Mutating a nanobody against an HPt domain-containing protein

The target is an HPt domain-containing protein from Desulfovibrionaceae: MDAASIAGALGKIGYDVDLYLDLCRICLQEIPVLRERLAGCPAQGSEEVFRLAHSCKNTCGAIGADICAALCARVETAARAGDAGETGALVGELVPELVRVEATVRRVLEDPVAYGLVPPE

The starting nanobody, numbered sequentially rather than by an antibody scheme: QVQLVESGGGLAQAGGSLRLSCAASGRTFDIVTVAWFRQPPGKEREFVAAGFWNSRSTYYADSVKGRFTISRDNAKNTVYLQMNSLKPEDTAVYYCAATTGITLDDDEDYQYWGQGTQVTVSS

Here is the predicted structure of the unmutated complex.
Amino acid sequence: MDAASIAGALGKIGYDVDLYLDLCRICLQEIPVLRERLAGCPAQGSEEVFRLAHSCKNTCGAIGADICAALCARVETAARAGDAGETGALVGELVPELVRVEATVRRVLEDPVAYGLVPPE
Amino acid sequence: QVQLVESGGGLAQAGGSLRLSCAASGRTFDIVTVAWFRQPPGKEREFVAAGFWNSRSTYYADSVKGRFTISRDNAKNTVYLQMNSLKPEDTAVYYCAATTGITLDDDEDYQYWGQGTQVTVSS
Repeated sequence: MDAASIAGALGKIGYDVDLYLDLCRICLQEIPVLRERLAGCPAQGSEEVFRLAHSCKNTCGAIGADICAALCARVETAARAGDAGETGALVGELVPELVRVEATVRRVLEDPVAYGLVPPE
Repeated sequence: QVQLVESGGGLAQAGGSLRLSCAASGRTFDIVTVAWFRQPPGKEREFVAAGFWNSRSTYYADSVKGRFTISRDNAKNTVYLQMNSLKPEDTAVYYCAATTGITLDDDEDYQYWGQGTQVTVSS
């Protein structure tokens, strides 16, 4: 997640920095739960993995975590198709990416100015 | 599985107000984003407003900013749309929508939909 991806996400919401930062705060509430539930993938049905991947795709996409969103879309597709082997492999790639996104979002919230996120006024 | 049921639609005069409700039931614990969409007569469905289950942040279509307010009562699993300063252009079927992730104005991202409630605003 880089400055260009953040700028892209901001553009979708009319450059509302306060809203973007709130989306980041919601993301920090959601990612640990999604990661924990996804990490239990073999114990959950493909329907549950699909629901988690769909949620994850939207959440990552909303804040500009585009690599993570693309992985979520691939998990979503594999789970929909009922391909347990591919689903498990892709979740194995997704979980570490969620850890990286979470860390980056924490840094964004700690120093928004460093990421070009300066509220109006 | 989540079920959404809208209510509160009806007939209003221009300049008037209506309050829509959307009752959610079922597996609502995963819901993150709630929204209102509307479909005017003969037009495509369009975004109205979005809110988040665990945040006070909101997002509005430009055409309704300052006139409409989305809110929620998490204890009642209910989402509201307060519509003030109504215009004939607000005439539409209003749909409640919800999903498990963060999203905003893209109807393709919403997993759950109500059946809609008619709002008619006369001149």

All structures and effects described here are computed predictions, not measurements.

What does Ser55Arg + Gly101Glu + Leu104Asn do to the starting nanobody? It is predicted to be severely damaging. Originally, Ser55 in CDR2 rests against target Ile26, while in CDR3 Leu104 meets target Ile13 and Gly101 skims target Ser55 and Thr59. The mutant cannot be placed reliably, but charged and polar groups plausibly suit these close, partly hydrophobic sites poorly.

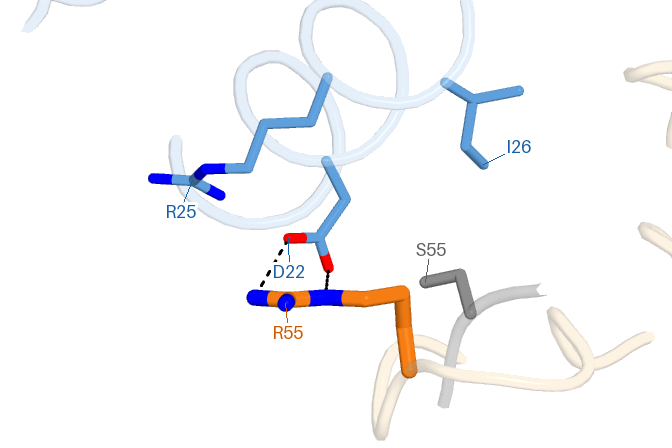
Ser55Arg near target Asp22, Arg25 and Ile26, with the old side chain gray, the new one orange and target residues blue. In every panel, a dashed line is a polar contact in that particular model; some don't hold up in repeat predictions, and the text doesn't count them.

How does Tyr59Phe + Gly101Glu + Asp109Trp compare with the start? This mutant is predicted to be highly damaging, and its position on the target is uncertain. Phenylalanine lacks the hydroxyl with which Tyr59 can hydrogen-bond to the backbone of target Lys12. Tryptophan adds bulk where the backbone of Asp109 bonds to target His54 and Asn58, and Gly101 is again enlarged.

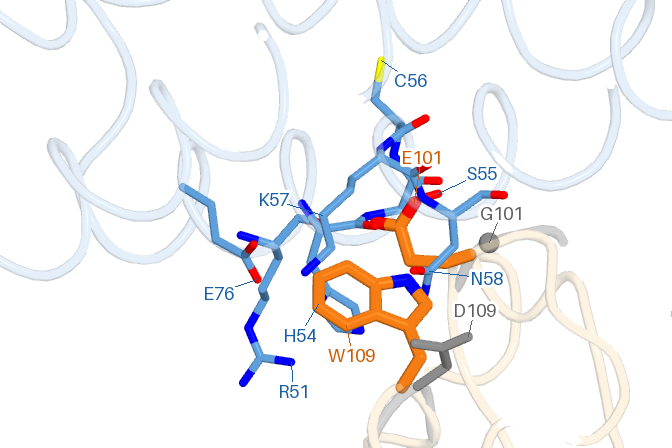
Asp109Trp and Gly101Glu, laid onto the earlier pose, near target His54, Ser55 and Asn58.

What follows from Ser57Pro + Gly101Val + Leu104Ile? The predicted effect is very damaging, with no dependable model of the complex. Proline cannot donate the hydrogen bond that Ser57 makes to target Asp22. Valine and isoleucine both branch close to the backbone, which may crowd CDR3.

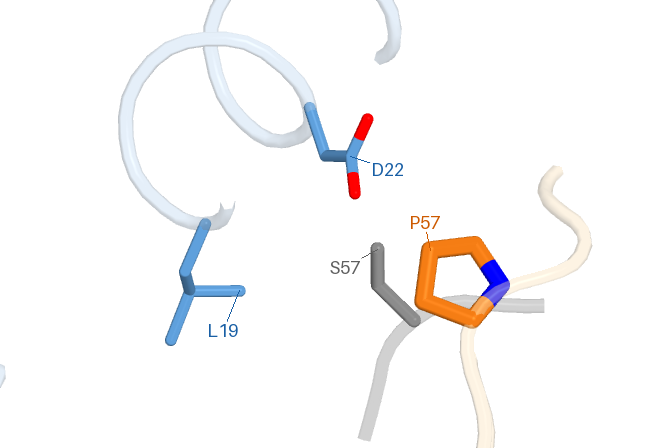
Ser57Pro beside target Leu19 and Asp22.

And Arg27Lys + Phe29Trp + Phe52Lys? These too are predicted to be severely damaging, leaving the pose unresolved. In CDR1, Arg27 lies near the similarly charged target Arg37, and Phe29 has no consistent partner. Phe52 in CDR2 covers target Leu23 and Ile26, so a charge on that hydrophobic patch is a likely culprit.

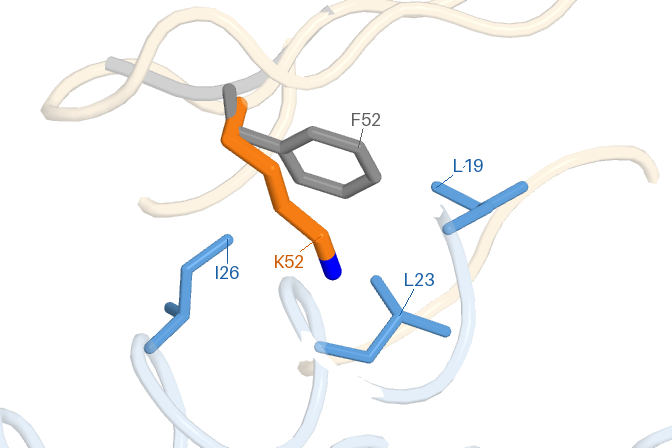
Phe52Lys, laid onto the earlier pose, near target Leu19, Leu23 and Ile26.

How does Asp30Trp + Phe52Ile + Gly101Tyr fare? It is predicted to be strongly damaging, again without a trustworthy pose. Tryptophan cannot reproduce the salt bridge from Asp30 to target Arg37. Isoleucine keeps position 52 hydrophobic but gives up the flat ring, and tyrosine needs far more room than glycine.

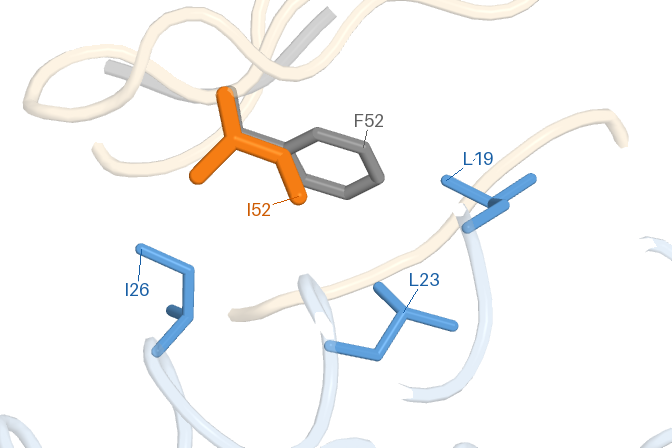
Phe52Ile beside target Leu19, Leu23 and Ile26.

What happens with Arg27Met + Thr100Ala + Gly101Asp? The combination is predicted to be very damaging. Met27 leaves target Arg37, and Asp101 hydrogen-bonds to target Ser55 in place of the Thr100 backbone. However, Ile102 loses its packing and backbone bond with target Thr59, and the nanobody's Ser55 leaves target Ile26. Every mutant replacing Gly101 does badly, suggesting that a side chain here disturbs the loop's fit, although other mutations always accompany it.

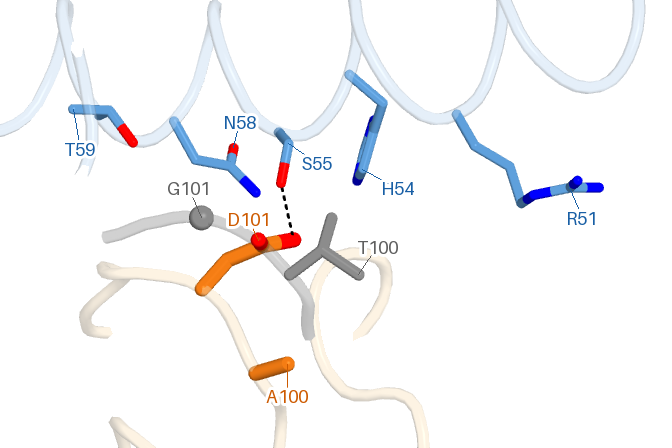
Gly101Asp and Thr100Ala near target Arg51, Ser55 and Thr59.

What is the effect of Asn54Lys + Thr100Phe + Gln111Asp? It is predicted to be advantageous, and this becomes the best design so far. Where Asn54 only grazed target Gln29, Lys54 lies along it and forms a salt bridge with target Glu30. Phe100 trades the backbone bond to target Ser55 for packing on target Arg51. Asp111 pairs with that arginine and hydrogen-bonds to target His54, which Gln111 simply leaned on. Complementary charges probably help outweigh the loss of Tyr59's bond to target Lys12, though no single mutation can be credited.

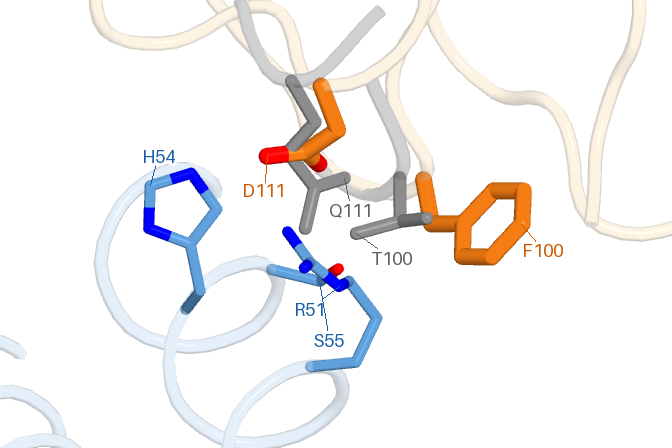
Thr100Phe and Gln111Asp near target Arg51, His54 and Ser55.

What does adding Trp53Val + Thr103Val + Asp106Ser do? This set is predicted to be advantageous and is carried forward into the best design so far. Positions 53 and 106 have no lasting target contact before or after. Val103, with a methyl replacing threonine's hydroxyl, now packs against target Asn58. That may help, but indirect effects on the loops could matter too.

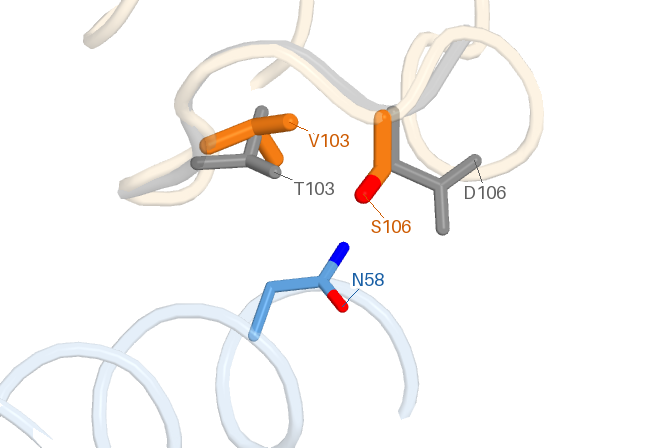
Thr103Val and Asp106Ser, with target Asn58.

How does Ser55Ala + Leu104Pro + Asp111Glu compare with that design? It is predicted to be highly damaging. Ala55 and Pro104 still reach target Ile26 and Ile13, respectively, and the Phe100 backbone gains a bond to target Ser55. The longer Glu111 touches target His54 without Asp111's hydrogen bond. That loss and proline's backbone constraint may contribute, but the contacts hardly explain so large a drop.

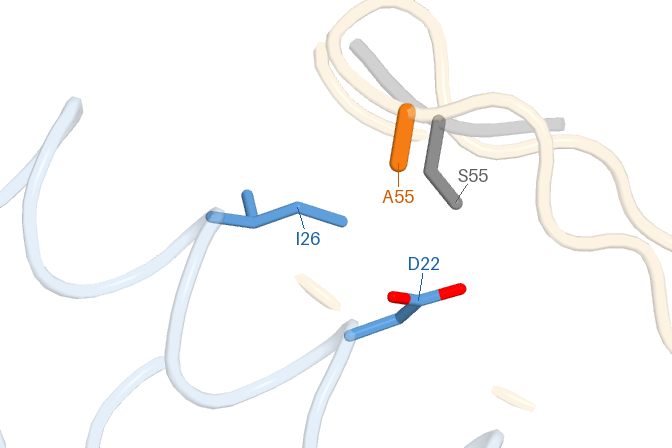
Ser55Ala beside target Asp22 and Ile26.

What about Phe52Tyr + Ser55Ala + Asp111Pro? The prediction is damaging, though less severely so. Tyr52 keeps target Leu23 and Ile26 and adds Leu19, while Ala55 stays on target Ile26. Pro111 loses hold of target His54, the most visible cost.

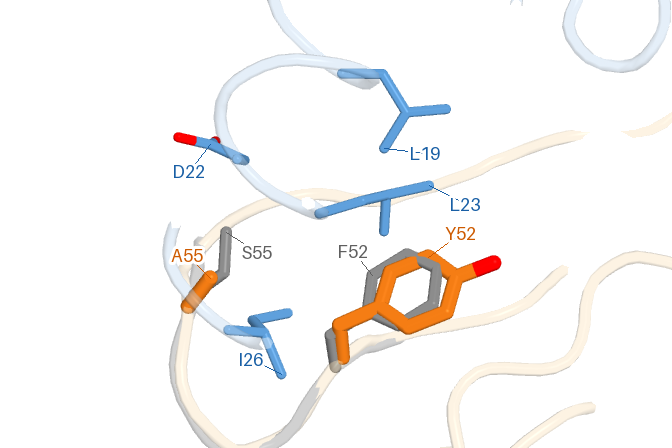
Phe52Tyr and Ser55Ala near target Leu19, Asp22, Leu23 and Ile26.

Where does Arg27Tyr + Ser57Asp + Asp109Phe lead? It is predicted to be strongly damaging. In the best design so far, Arg27 forms a salt bridge with target Glu48 despite the nearby target Arg37 and Arg51; Tyr27 only packs on Arg51. Asp57 replaces a hydrogen bond to target Asp22 with a probably repulsive meeting of acids. Phe109 scarcely reaches target Asn58, on which Asp109 rested, and Val32 loses target Glu30.

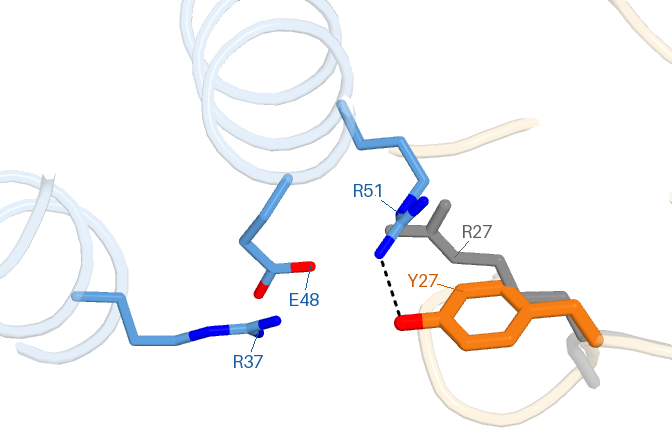
Arg27Tyr, with the old binder laid onto the new pose, near target Arg37, Glu48 and Arg51.

What comes of Lys54Arg + Ser57Tyr + Ile102Pro? The mutant is predicted to be severely damaging and has no reliable pose. Arginine preserves the charge facing target Glu30, but tyrosine is bulky for the site beside target Asp22. Ile102 nestles among target Leu23, Ile26, Thr59 and Ala62, with a backbone bond to Thr59. Proline, shorter and lacking a backbone NH, could undo that anchor.

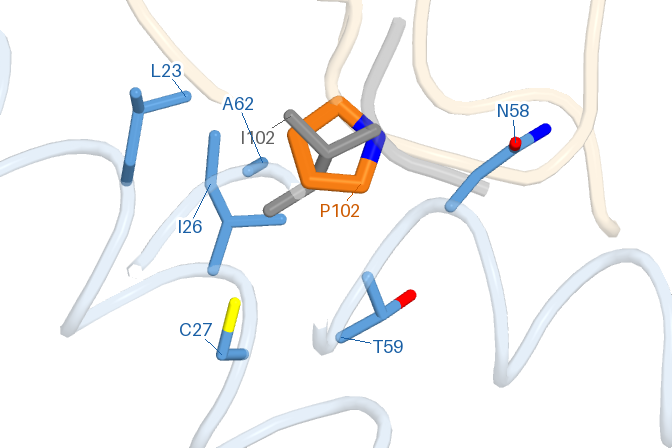
Ile102Pro among target Leu23, Ile26, Thr59 and Ala62.

How does Asp30Leu + Ser55Arg + Ile102Val perform? The predicted result is very damaging. Arg55 gains a salt bridge to target Asp22 but approaches the positive target Arg25. Leu30 forfeits the bridge to target Arg37, and the shorter Val102 no longer reaches target Leu23. Arg27 and Lys54 also lose their pairings with target Glu48 and Glu30, so the new attraction apparently cannot compensate.

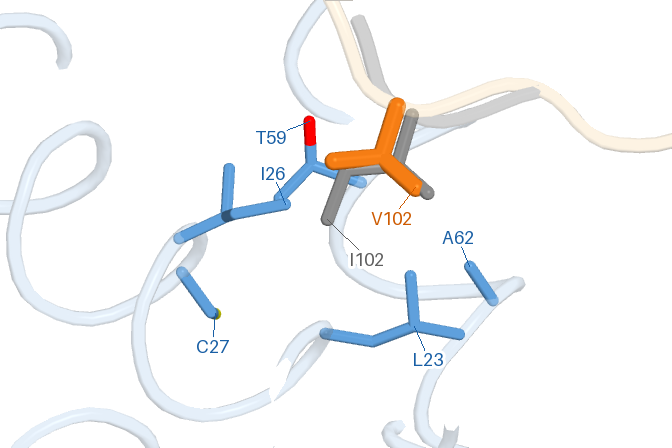
Ile102Val among target Leu23, Ile26, Cys27, Thr59 and Ala62.

What changes with Asp30Glu + Asp109Lys + Asp111Ser? Together they are predicted to be damaging. The nanobody's Glu30 keeps target Arg37 and also pairs with target Arg51, but nears the acidic target Glu48. Lys109 only brushes target Asn58 and His54, and Ser111 loses the hydrogen bond to His54. The loosened CDR3 contacts may outweigh the added salt bridge.

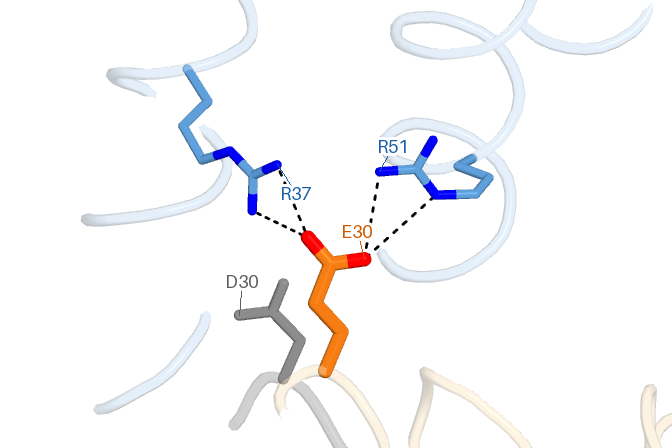
Asp30Glu beside target Arg37 and Arg51.

What does Ser55Gly + Ile102Val + Tyr112Arg do? It is predicted to be highly damaging. Gly55 retains only a glancing contact with target Ile26, Val102 again misses target Leu23, and Arg112 loses tyrosine's faint contact with target Arg51. Arg56 and Ser57 gain backbone bonds to target Asp22, which seem a poor substitute for the lost packing.

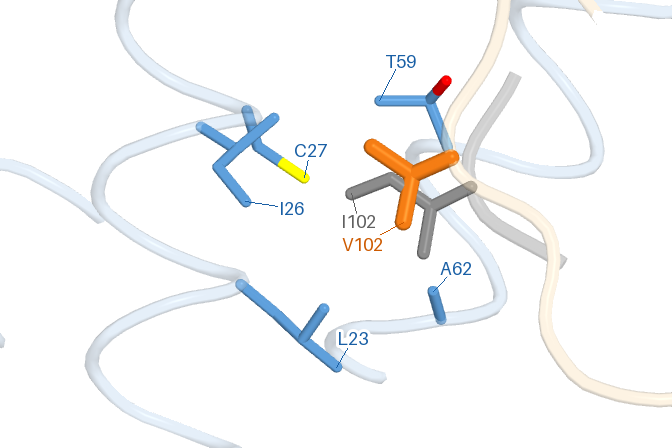
Ile102Val near target Leu23, Ile26, Thr59 and Ala62.

And how does Arg27Lys + Ser57Leu + Ile102Val fare? This mutant is predicted to be damaging. Lys27 keeps the charge but not the bridge to target Glu48. Leu57 spreads across target Leu19, Asp22 and Ile26 at the expense of serine's hydrogen bond. Val102 touches target Cys27 and holds Thr59, but loses Leu23, Ile26 and Ala62. Leu104 shifts from target Ile13 to Leu23, which Phe52 releases. Valine's repeated failure to reach Leu23 suggests that isoleucine's extra carbon matters.

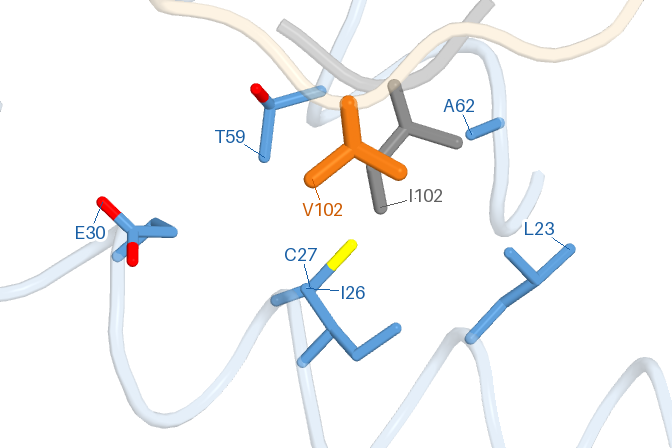
Ile102Val with target Leu23, Ile26, Cys27, Glu30, Thr59 and Ala62.

What is the effect of Phe29Ser + Thr33Ser + Thr99Ser? It is predicted to be advantageous, and all three mutations are kept. None of the original residues touches the target consistently, and afterwards only Ser99 grazes target Asn58. The contacts do not explain the gain; smaller side chains may let the loops settle better.

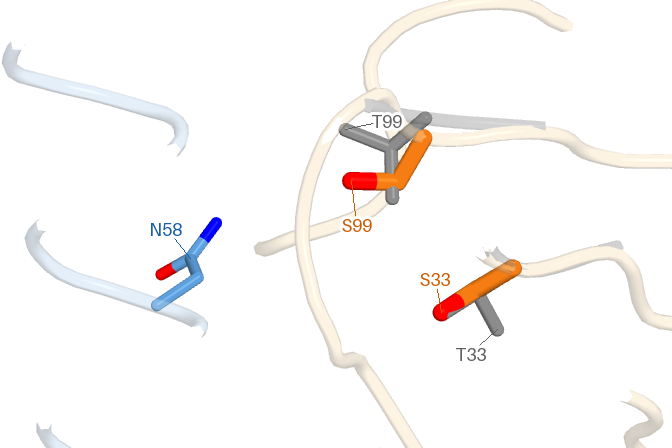
Thr99Ser and Thr33Ser, with target Asn58.

The best design overall carries Phe29Ser + Thr33Ser + Trp53Val + Asn54Lys + Thr99Ser + Thr100Phe + Thr103Val + Asp106Ser + Gln111Asp. It has a confidently modelled interface and is predicted to be far better than the start: QVQLVESGGGLAQAGGSLRLSCAASGRTSDIVSVAWFRQPPGKEREFVAAGFVKSRSTYYADSVKGRFTISRDNAKNTVYLQMNSLKPEDTAVYYCAASFGIVLDSDEDYDYWGQGTQVTVSS

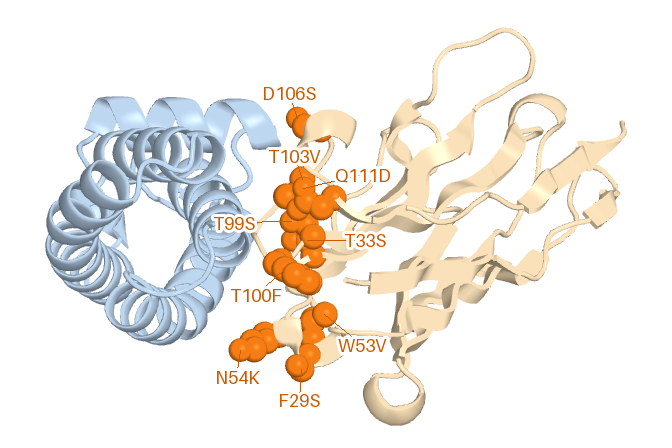
The final complex, with the target pale blue, the binder pale orange and side chains that differ from the start as orange spheres.

What, then, does this target want from a binder? Allowing that mutations always come in groups, the predictions favor hydrophobic cover for its helices: Phe52 and Ile102 on target Leu23 and Ile26, Tyr59 and Leu104 on target Ile13, and a backbone bond from Ile102 to target Thr59. Phe100 and Val103 extend the packing to target Arg51 and Asn58.

Around this core, they favor Arg27 facing target Glu48, Asp30 facing target Arg37, Lys54 facing target Glu30, Asp109 against target Asn58 and Asp111 bonded to target His54. Small hydroxyl side chains at nanobody positions 55 and 57 suit target Asp22. They disfavor mutants that give Gly101 a side chain, shorten Ile102, replace Phe52, put an acid beside target Asp22 or surrender the hydrogen bond to target His54.